Side-chain substitutions in a minibinder for bacterial 5-oxopent-3-ene-1,2,5-tricarboxylate decarboxylase

The binder covered a surface of strands and loops on bacterial 5-oxopent-3-ene-1,2,5-tricarboxylate decarboxylase, where nonpolar side chains lay among arginines and other polar residues. All structures and binding outcomes described here were computed, and none was measured.

Target sequence: MRTCRFRHRGQERHGAVEGAEVRPLTAAPWAGGLPEGRGIPLAEVTLLAPVEPSKIVCVGRNYRAHARELGNEVPAQPLLFLKPPSAVIGPQEAIRCPEQSSEVHHEAELGVVLARPLSRATAAEARGAVFGYTCLNDVTARDIQREEKQFTRAKGFDTFCPVGPFVETALDPLDLPVVCRVNGAERQRGSTRDMTFDPFALLAFISQVMTLLPGDLVATGTPEGVGPIRRGDWVEVDIAGIGVLRNPVV

Starting minibinder, 89 residues: MSEKELKKLVQVLMSAAAMPDSMVDGTFEVGRYRAKEEVKKMKEEGASEEELEEIYEKLVEKYVKEVAEELHKKGKKYNEEYLSGELNQ

Here is the predicted structure of the unmutated complex.
């Protein structure tokens, strides 16, 4: 099943995507949302970020090649940080380069969406709590990240968490290509098979720290090839089976 | 053209490509940025402050139009590739 959030005629709703149409849902799909009314042509809607999470839990250094390119080692346990929900934007919304940073980078990542509460779980239990998968860009002020031990500012600017275009439920996350393009030129290419901690191990670990809630996001890390984006660029995160998340930079 | 006319042009182009409403302002932000970068280069090359003030508004109009056309074209291409790929499965 493929789901979205969309705006049509001034209303914002969750939707089930079927071919070139979206059927509105009565609620979020993880909250018992049911199809309502007729399909609306996708050409008539504006897609939004497909989730409204209470938290976004992110993992650093989960790909060996990425850790190495930044001069770091892969940690023995997942390195966790947060992005605030206020950073979330959807397809075609602008990533804003803040005045406080002169070095904004892309980070293409597989995002995991929770279906139900998860706390103190095994990896097997975590698998049962997944709703689906989406594209995510863990946008980073790299200069600020080098200056500060805490990642709140470097990772937390408004617009620094593009998400979408859809959430795909019929997808195996363990061997997916993860691609970033800037202005059509490939900048990152990796595979989720190369993660040090797979998505279910990550969820299990995070659930020992905090309760994950329905609709929450986990950003699973980025492959090698992170680099700058500048005003006027277009950035794409492409994960086969989900789609292409595209955002202009301003 | 007037600023009002320019804003209306940008609004039409963004709407026609199903771009988010926020990209009207985004178009102006990028356009003004490009105009400021050109003015900075002209100042480094010796242009007077009077010359820079006279040209700035013309450069803003130029770059806002260029950015609006670029975003319109890319937005339409994204929609076409996206919808076409889904229909061809």
């Amino acid at each position: 099943m493929r789901t979205c959030r969309f705006r049509h005629r001034g209303q914002e709703r969750h939707g089930a995507v079927e071919g070139a149409e979206v059927r509105p849902l009565t609620a979020a799909p993880w909250a018992g949302g049911l199809p309502e009314g007729r399909g609306i042509p996708l050409a008539e809607v504006t897609l939004l970020a497909p989730v409204e999470p209470s938290k976004i839990v992110c993992v650093g250094r989960n790909y060996r090649a990425h850790a190495r390119e930044l001069g770091n080692e892969v940690p023995a346990q997942p390195l966790l940080f947060l992005k605030p929900p206020s950073a979330v934007i959807g397809p075609q919304e602008a990533i804003r380069c803040p005045e406080q940073s002169s070095e904004v980078h892309h980070e293409a990542e597989l995002g995991v969406v929770l279906a139900r509460p998860l706390s103190r779980a095994t990896a097997a239990e975590a698998r049962g709590a997944v709703f689906g998968y989406t594209c995510l860009n863990d946008v980073t002020a790299r200069d600020i990240q080098r200056e500060e031990k805490q990642f709140t500012r470097a990772k937390g600017f408004d617009t620094f968490c593009p998400v979408g275009p859809f959430v795909e439920t019929a997808l195996d996350p363990l061997d997916l290509p993860v691609v970033c393009r800037v202005n059509g030129a490939e900048r990152q290419r990796g595979s989720t098979r190369d993660m040090t901690f797979d998505p279910f191990a990550l969820l299990a670990f995070i659930s020992q720290v905090m309760t994950l809630l329905p609709g929450d996001l986990v950003a699973t890390g980025t492959p090698e090839g992170v680099g700058p984006i500048r005003r006027g660029d277009w950035v794409e995160v492409d994960i086969a089976g989900i789609g292409v998340l595209r955002n202009p930079v301003v | 053209m007037s600023e009002k006319e320019l804003k209306k042009l940008v609004q039409v182009l963004m709407s026609a490509a199903a771009m988010p409403d926020s990209m009207v302002d985004g178009t102006f932000e990028v356009g003004r940025y490009r105009a400021k970068e050109e003015v900075k280069k002209m100042k480094e090359e010796g242009a007077s402050e009077e010359e820079l003030e006279e040209i700035y508004e013309k450069l803003v109009e130029k770059y806002v139009k260029e950015v609006a056309e670029e975003l319109h074209k890319k937005g339409k291409k994204y929609n076409e590739e996206y919808l076409s790929g889904e229909l061809n499965q």

The first candidate changed binder methionine 19 to glycine, in a loop where the methionine rested against target Gln92. Predicted affinity fell sharply, and the starting design was kept. The binder could no longer be placed reliably on the target. Glycine removes the side chain and loosens the backbone, and either effect could have unsettled this loop.

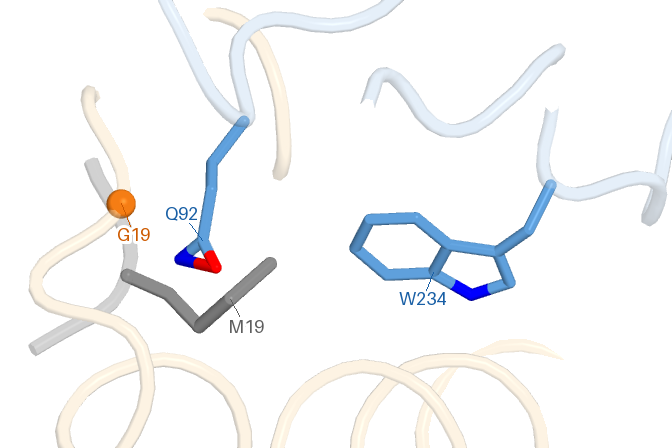
Binder methionine 19 (gray) to glycine (orange), with target Gln92 and Trp234 in blue. These views use one predicted model apiece and draw its polar contacts as dashes; the description keeps to bonds found in a majority of the models.

In the binder's third helix, leucine 71 to proline replaced a side chain lying against target Trp234. This was predicted to destabilize the complex severely and was dropped. No dependable binding position emerged, probably because proline lacks the backbone amide hydrogen that a helix needs.

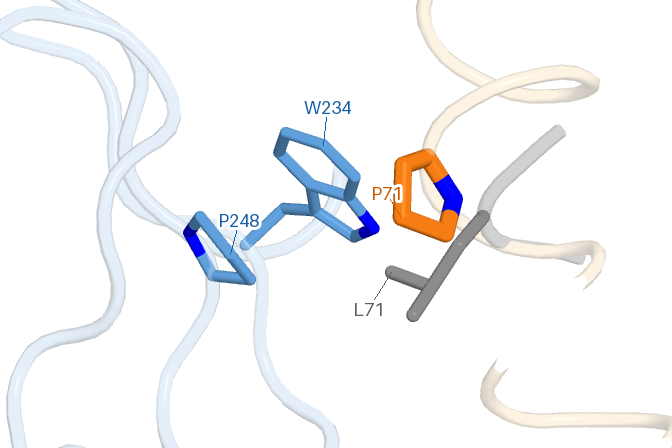
Leucine 71 to proline, overlaid on the earlier design's pose, with target Trp234 and Pro248.

Glycine 75 to leucine added bulk in the same helix, where the glycine only grazed target Gln92. The candidate was inferior to the starting design by the score. Its placement was uncertain, which may mean that the helix passed too close to the target to admit a leucine.

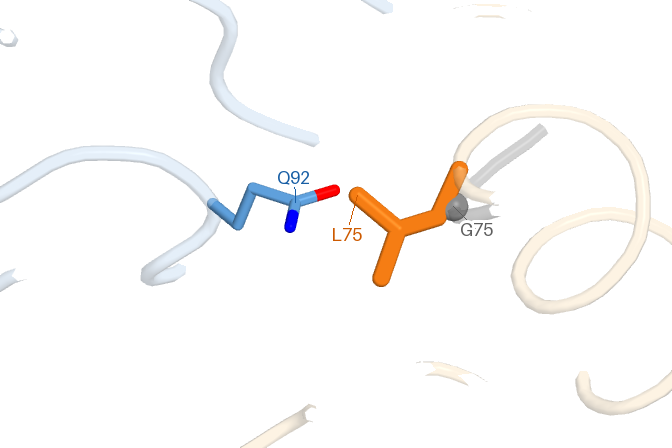
Glycine 75 to leucine, overlaid on the earlier design's pose, with target Gln92.

In the binder's second helix, valine 30 to leucine lengthened a side chain that touched target Val250. Predicted affinity rose greatly, making this the best design so far. The leucine lay against target Arg231 and Gly232. Its longer reach probably fitted this loop better, and leucine also favors a helix more than valine does.

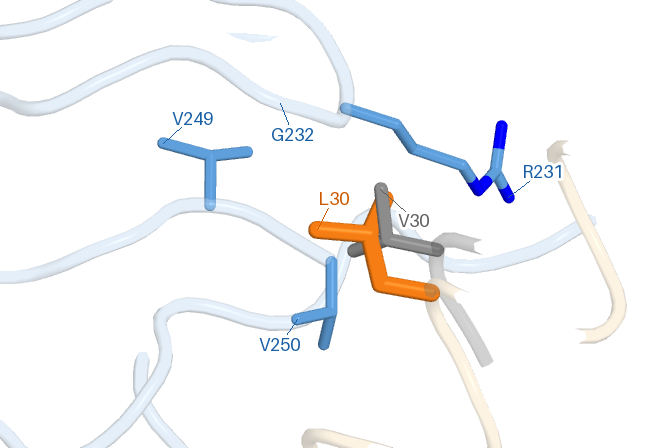
Valine 30 to leucine, with target Arg231, Gly232 and Val250.

On that background, tyrosine 33 to tryptophan enlarged a binder ring resting on target Arg231. The substitution was predicted to be tolerated, without gain, and the tyrosine stayed. Tryptophan met the same arginine, suggesting that either ring covered it adequately.

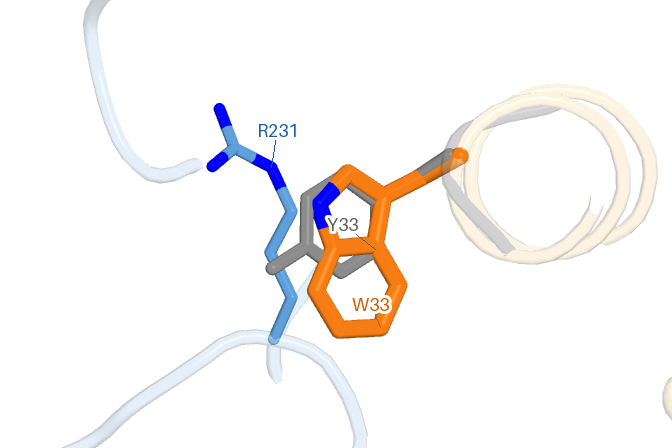
Tyrosine 33 to tryptophan, with target Arg231.

Leucine 30 to phenylalanine put a ring where the binder met target Arg231 and Gly232. Predicted affinity fell relative to the best design so far, so leucine remained. Phenylalanine touched both residues and Val250 as well, so lost contacts did not explain the result. Leucine may have offered a better fit than either the shorter valine or the bulkier, rigid ring.

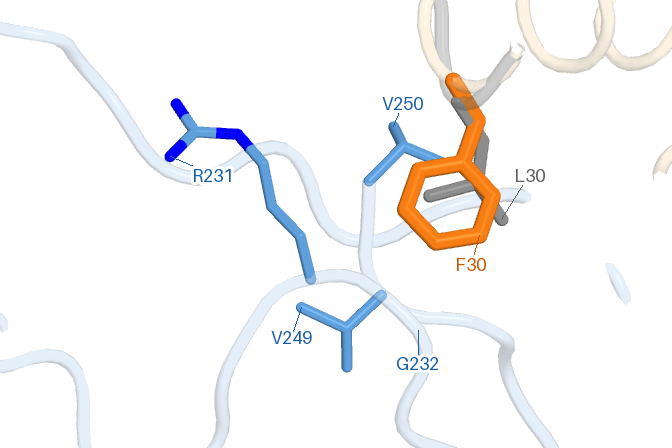
Leucine 30 to phenylalanine, with target Arg231, Gly232 and Val250.

Tyrosine 82 to isoleucine altered a residue of the binder's third helix that by then leaned on target Val244. The change was predicted to be advantageous and was carried forward with Leu30. Isoleucine settled against target Pro165 and Phe166, a nonpolar patch that plausibly suited a compact hydrocarbon side chain. Elsewhere, binder Asn79 gained a hydrogen bond to target Gln92 and binder Glu86 formed a salt bridge with target Arg2, so some benefit may have been indirect.

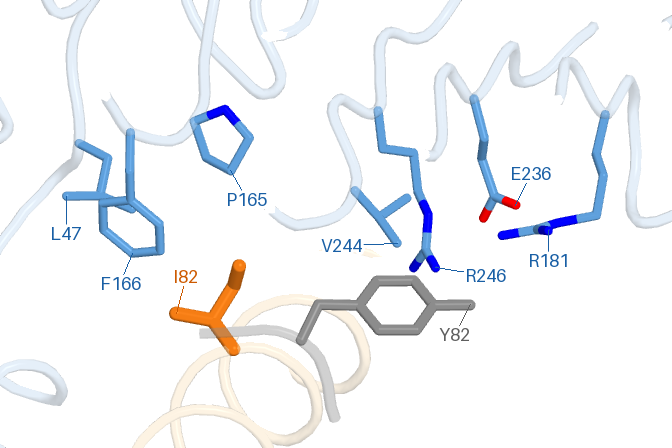
Tyrosine 82 to isoleucine, with target Pro165, Phe166 and Val244.

Leucine 71 to phenylalanine came next, at a binder position then touching target Trp234 and Pro248. It was predicted to stabilize the complex and joined the best design so far. The ring kept both partners and reached target Val250, probably covering this hydrophobic patch more fully while preserving the helix, as proline would not. Binder Glu70 also gained a hydrogen bond to target Trp234, and binder Pro20 and Met23 picked up contacts with target Thr46 and Gln92, respectively.

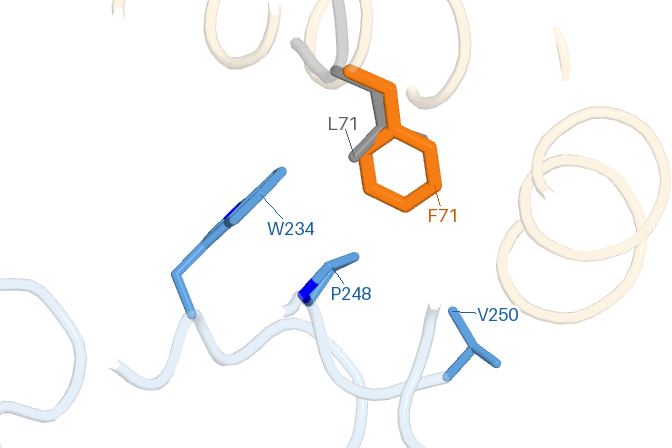
Leucine 71 to phenylalanine, with target Trp234, Pro248 and Val250.

Glutamate 29 to serine shortened and neutralized a binder side chain lying along target Arg96 and Val250. Predicted affinity was essentially unchanged, and glutamate was retained. Serine touched only Val250, which suggested that the contact with the arginine contributed little.

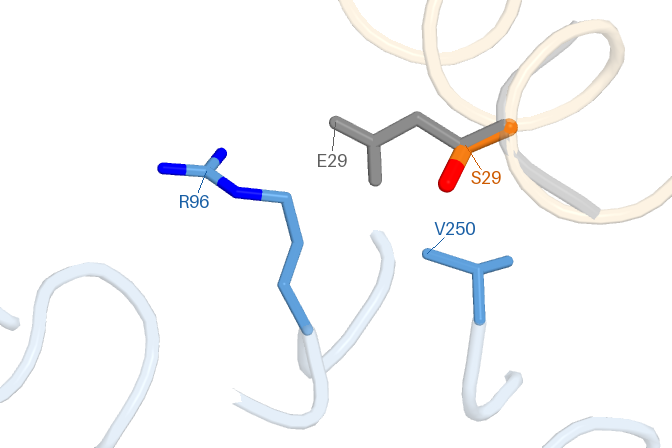
Glutamate 29 to serine, with target Arg96 and Val250.

Tyrosine 78 to arginine replaced a binder ring that sat against target Pro91, Gln92 and Arg246 and hydrogen-bonded to the backbone of Val244. By the score, this candidate was inferior, and it was set aside. The arginine touched target Leu47 and Gln92 but brought its positive charge near Arg246. Repulsion and the missing hydrogen bond were likely costs, as was binder Ile82 leaving target Pro165 and Phe166.

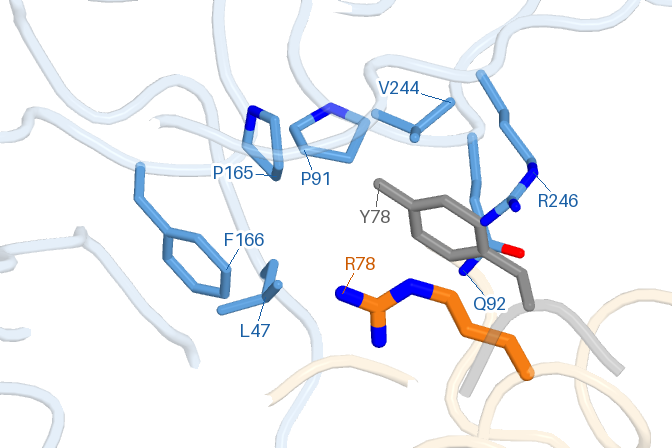
Tyrosine 78 to arginine, with target Leu47, Pro91, Gln92, Val244 and Arg246.

In the binder's second helix, methionine 23 to glutamine changed a side chain nestled among target Gln92, Glu93, Ala94 and Pro248. The substitution was predicted to be damaging and was not kept. Glutamine held on to the loop and added a hydrogen bond to the Ala94 backbone, but lost Pro248. The polar bond apparently did not repay the loss of nonpolar packing.

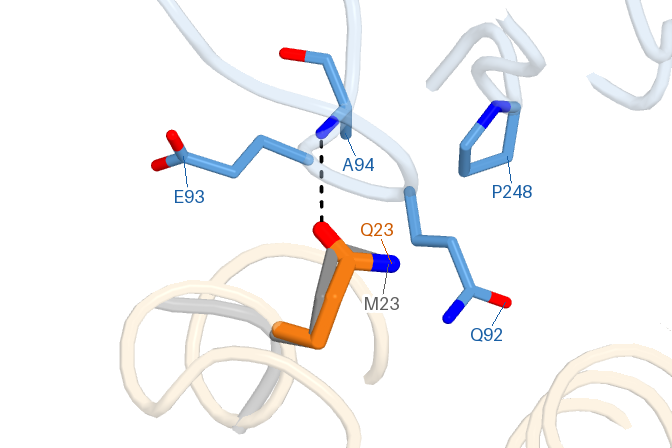
Methionine 23 to glutamine, with target Gln92, Glu93, Ala94 and Pro248.

Tyrosine 78 to leucine placed an aliphatic group where the binder's ring had met target Pro91, Gln92, Arg246 and the Val244 backbone. Predicted affinity fell, leaving tyrosine in place. Leucine contacted target Gln92, Trp234 and Arg246 but, like arginine, lost Pro91 and the backbone hydrogen bond. Together, the two variants suggested that tyrosine's ring and hydroxyl mattered beyond simply avoiding a positive charge.

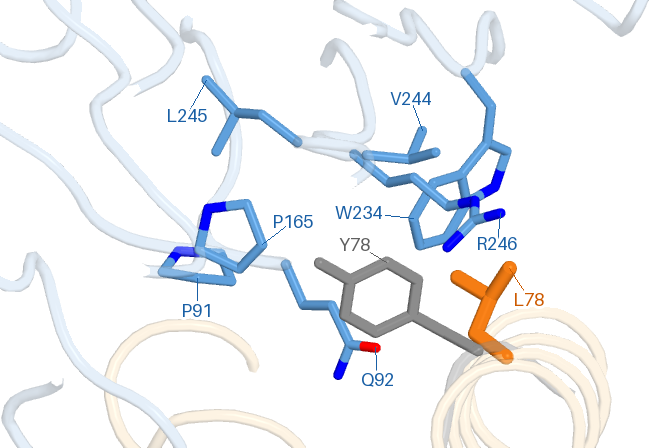
Tyrosine 78 to leucine, with target Pro91, Gln92, Trp234, Val244 and Arg246.

Aspartate 21 to glutamate extended the binder's salt-bridge partner for target Arg7. The candidate was about level with the best design so far by the score and was not adopted. Glutamate kept the bridge and also lay against the arginine, so either length seemed to serve.

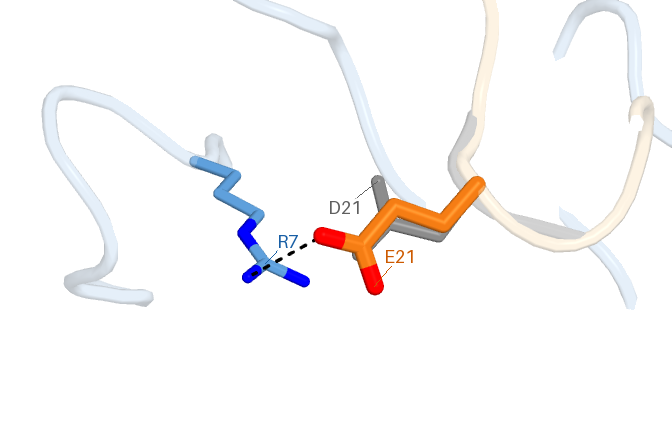
Aspartate 21 to glutamate, with target Arg7.

Alanine 18 to glutamine enlarged a binder loop residue whose backbone hydrogen-bonded to target Thr46. Predicted affinity held steady, and alanine stayed. Glutamine preserved that bond and added others to the backbone of target Leu42, Ala43 and Val45. These may merely have replaced hydrogen bonds to water.

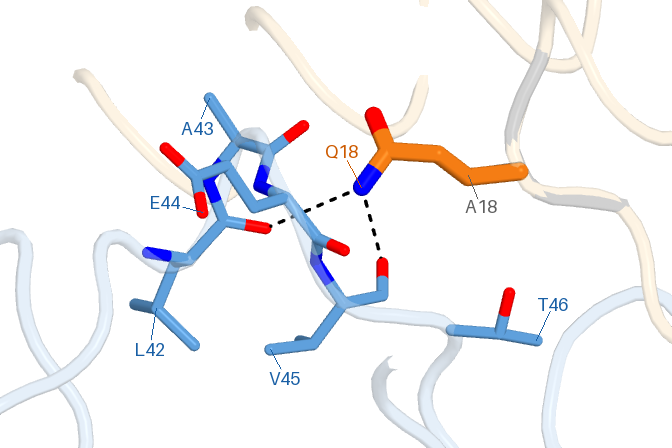
Alanine 18 to glutamine, with target Leu42, Ala43, Val45 and Thr46.

Glutamate 81 to aspartate shortened a binder side chain that formed a salt bridge with target Arg246 and lay near the like-charged Glu236. This was predicted to be tolerated but brought no advantage, so it was not carried forward. Aspartate kept the bridge and cleared Glu236, suggesting that the repulsion had cost little.

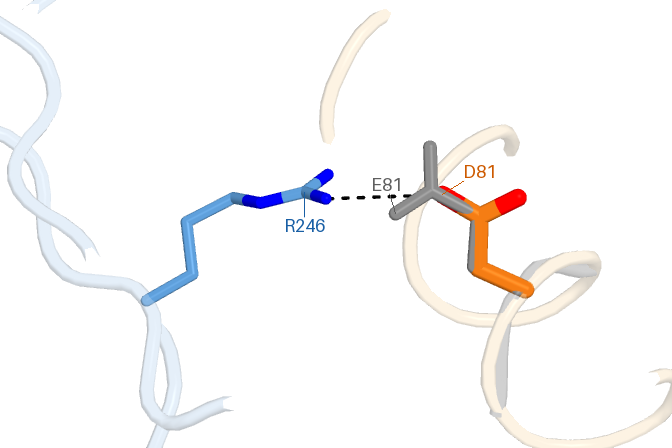
Glutamate 81 to aspartate, with target Arg246.

The best design overall combined valine 30 to leucine, tyrosine 82 to isoleucine and leucine 71 to phenylalanine. It was far superior to the start by the score, and its interface was predicted with confidence.

Final sequence: MSEKELKKLVQVLMSAAAMPDSMVDGTFELGRYRAKEEVKKMKEEGASEEELEEIYEKLVEKYVKEVAEEFHKKGKKYNEEILSGELNQ

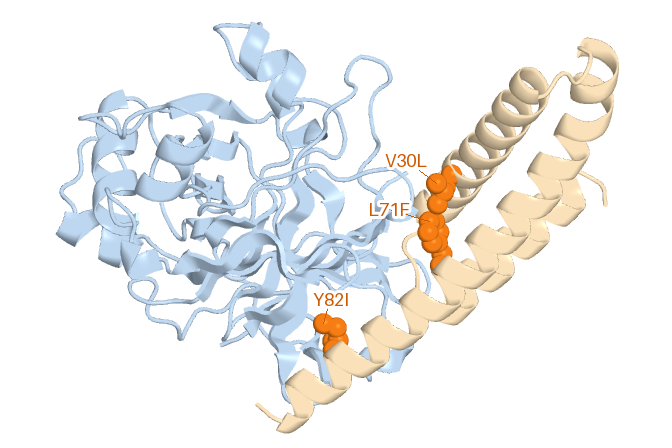
The final complex, with the target pale blue, the binder pale orange and the side chains that differ from the start as orange spheres.

For this target, the predictions favored well-fitted nonpolar side chains: leucine at binder position 30 against target Arg231 and Gly232, phenylalanine at 71 across target Trp234, Pro248 and Val250, and isoleucine at 82 on target Pro165 and Phe166. Around target Gln92, they favored keeping binder Met19, Met23, the small Gly75, and Tyr78 with its hydrogen bond to the target backbone. Binder positions 18, 21, 29, 33 and 81 each accepted the one alternative tried, and extra hydrogen bonds did not by themselves raise predicted affinity. The predictions argued against glycine at 19, a polar amide at 23, a phenyl ring at 30, proline within the helix at 71, added bulk at 75, and arginine or leucine in place of the tyrosine at 78.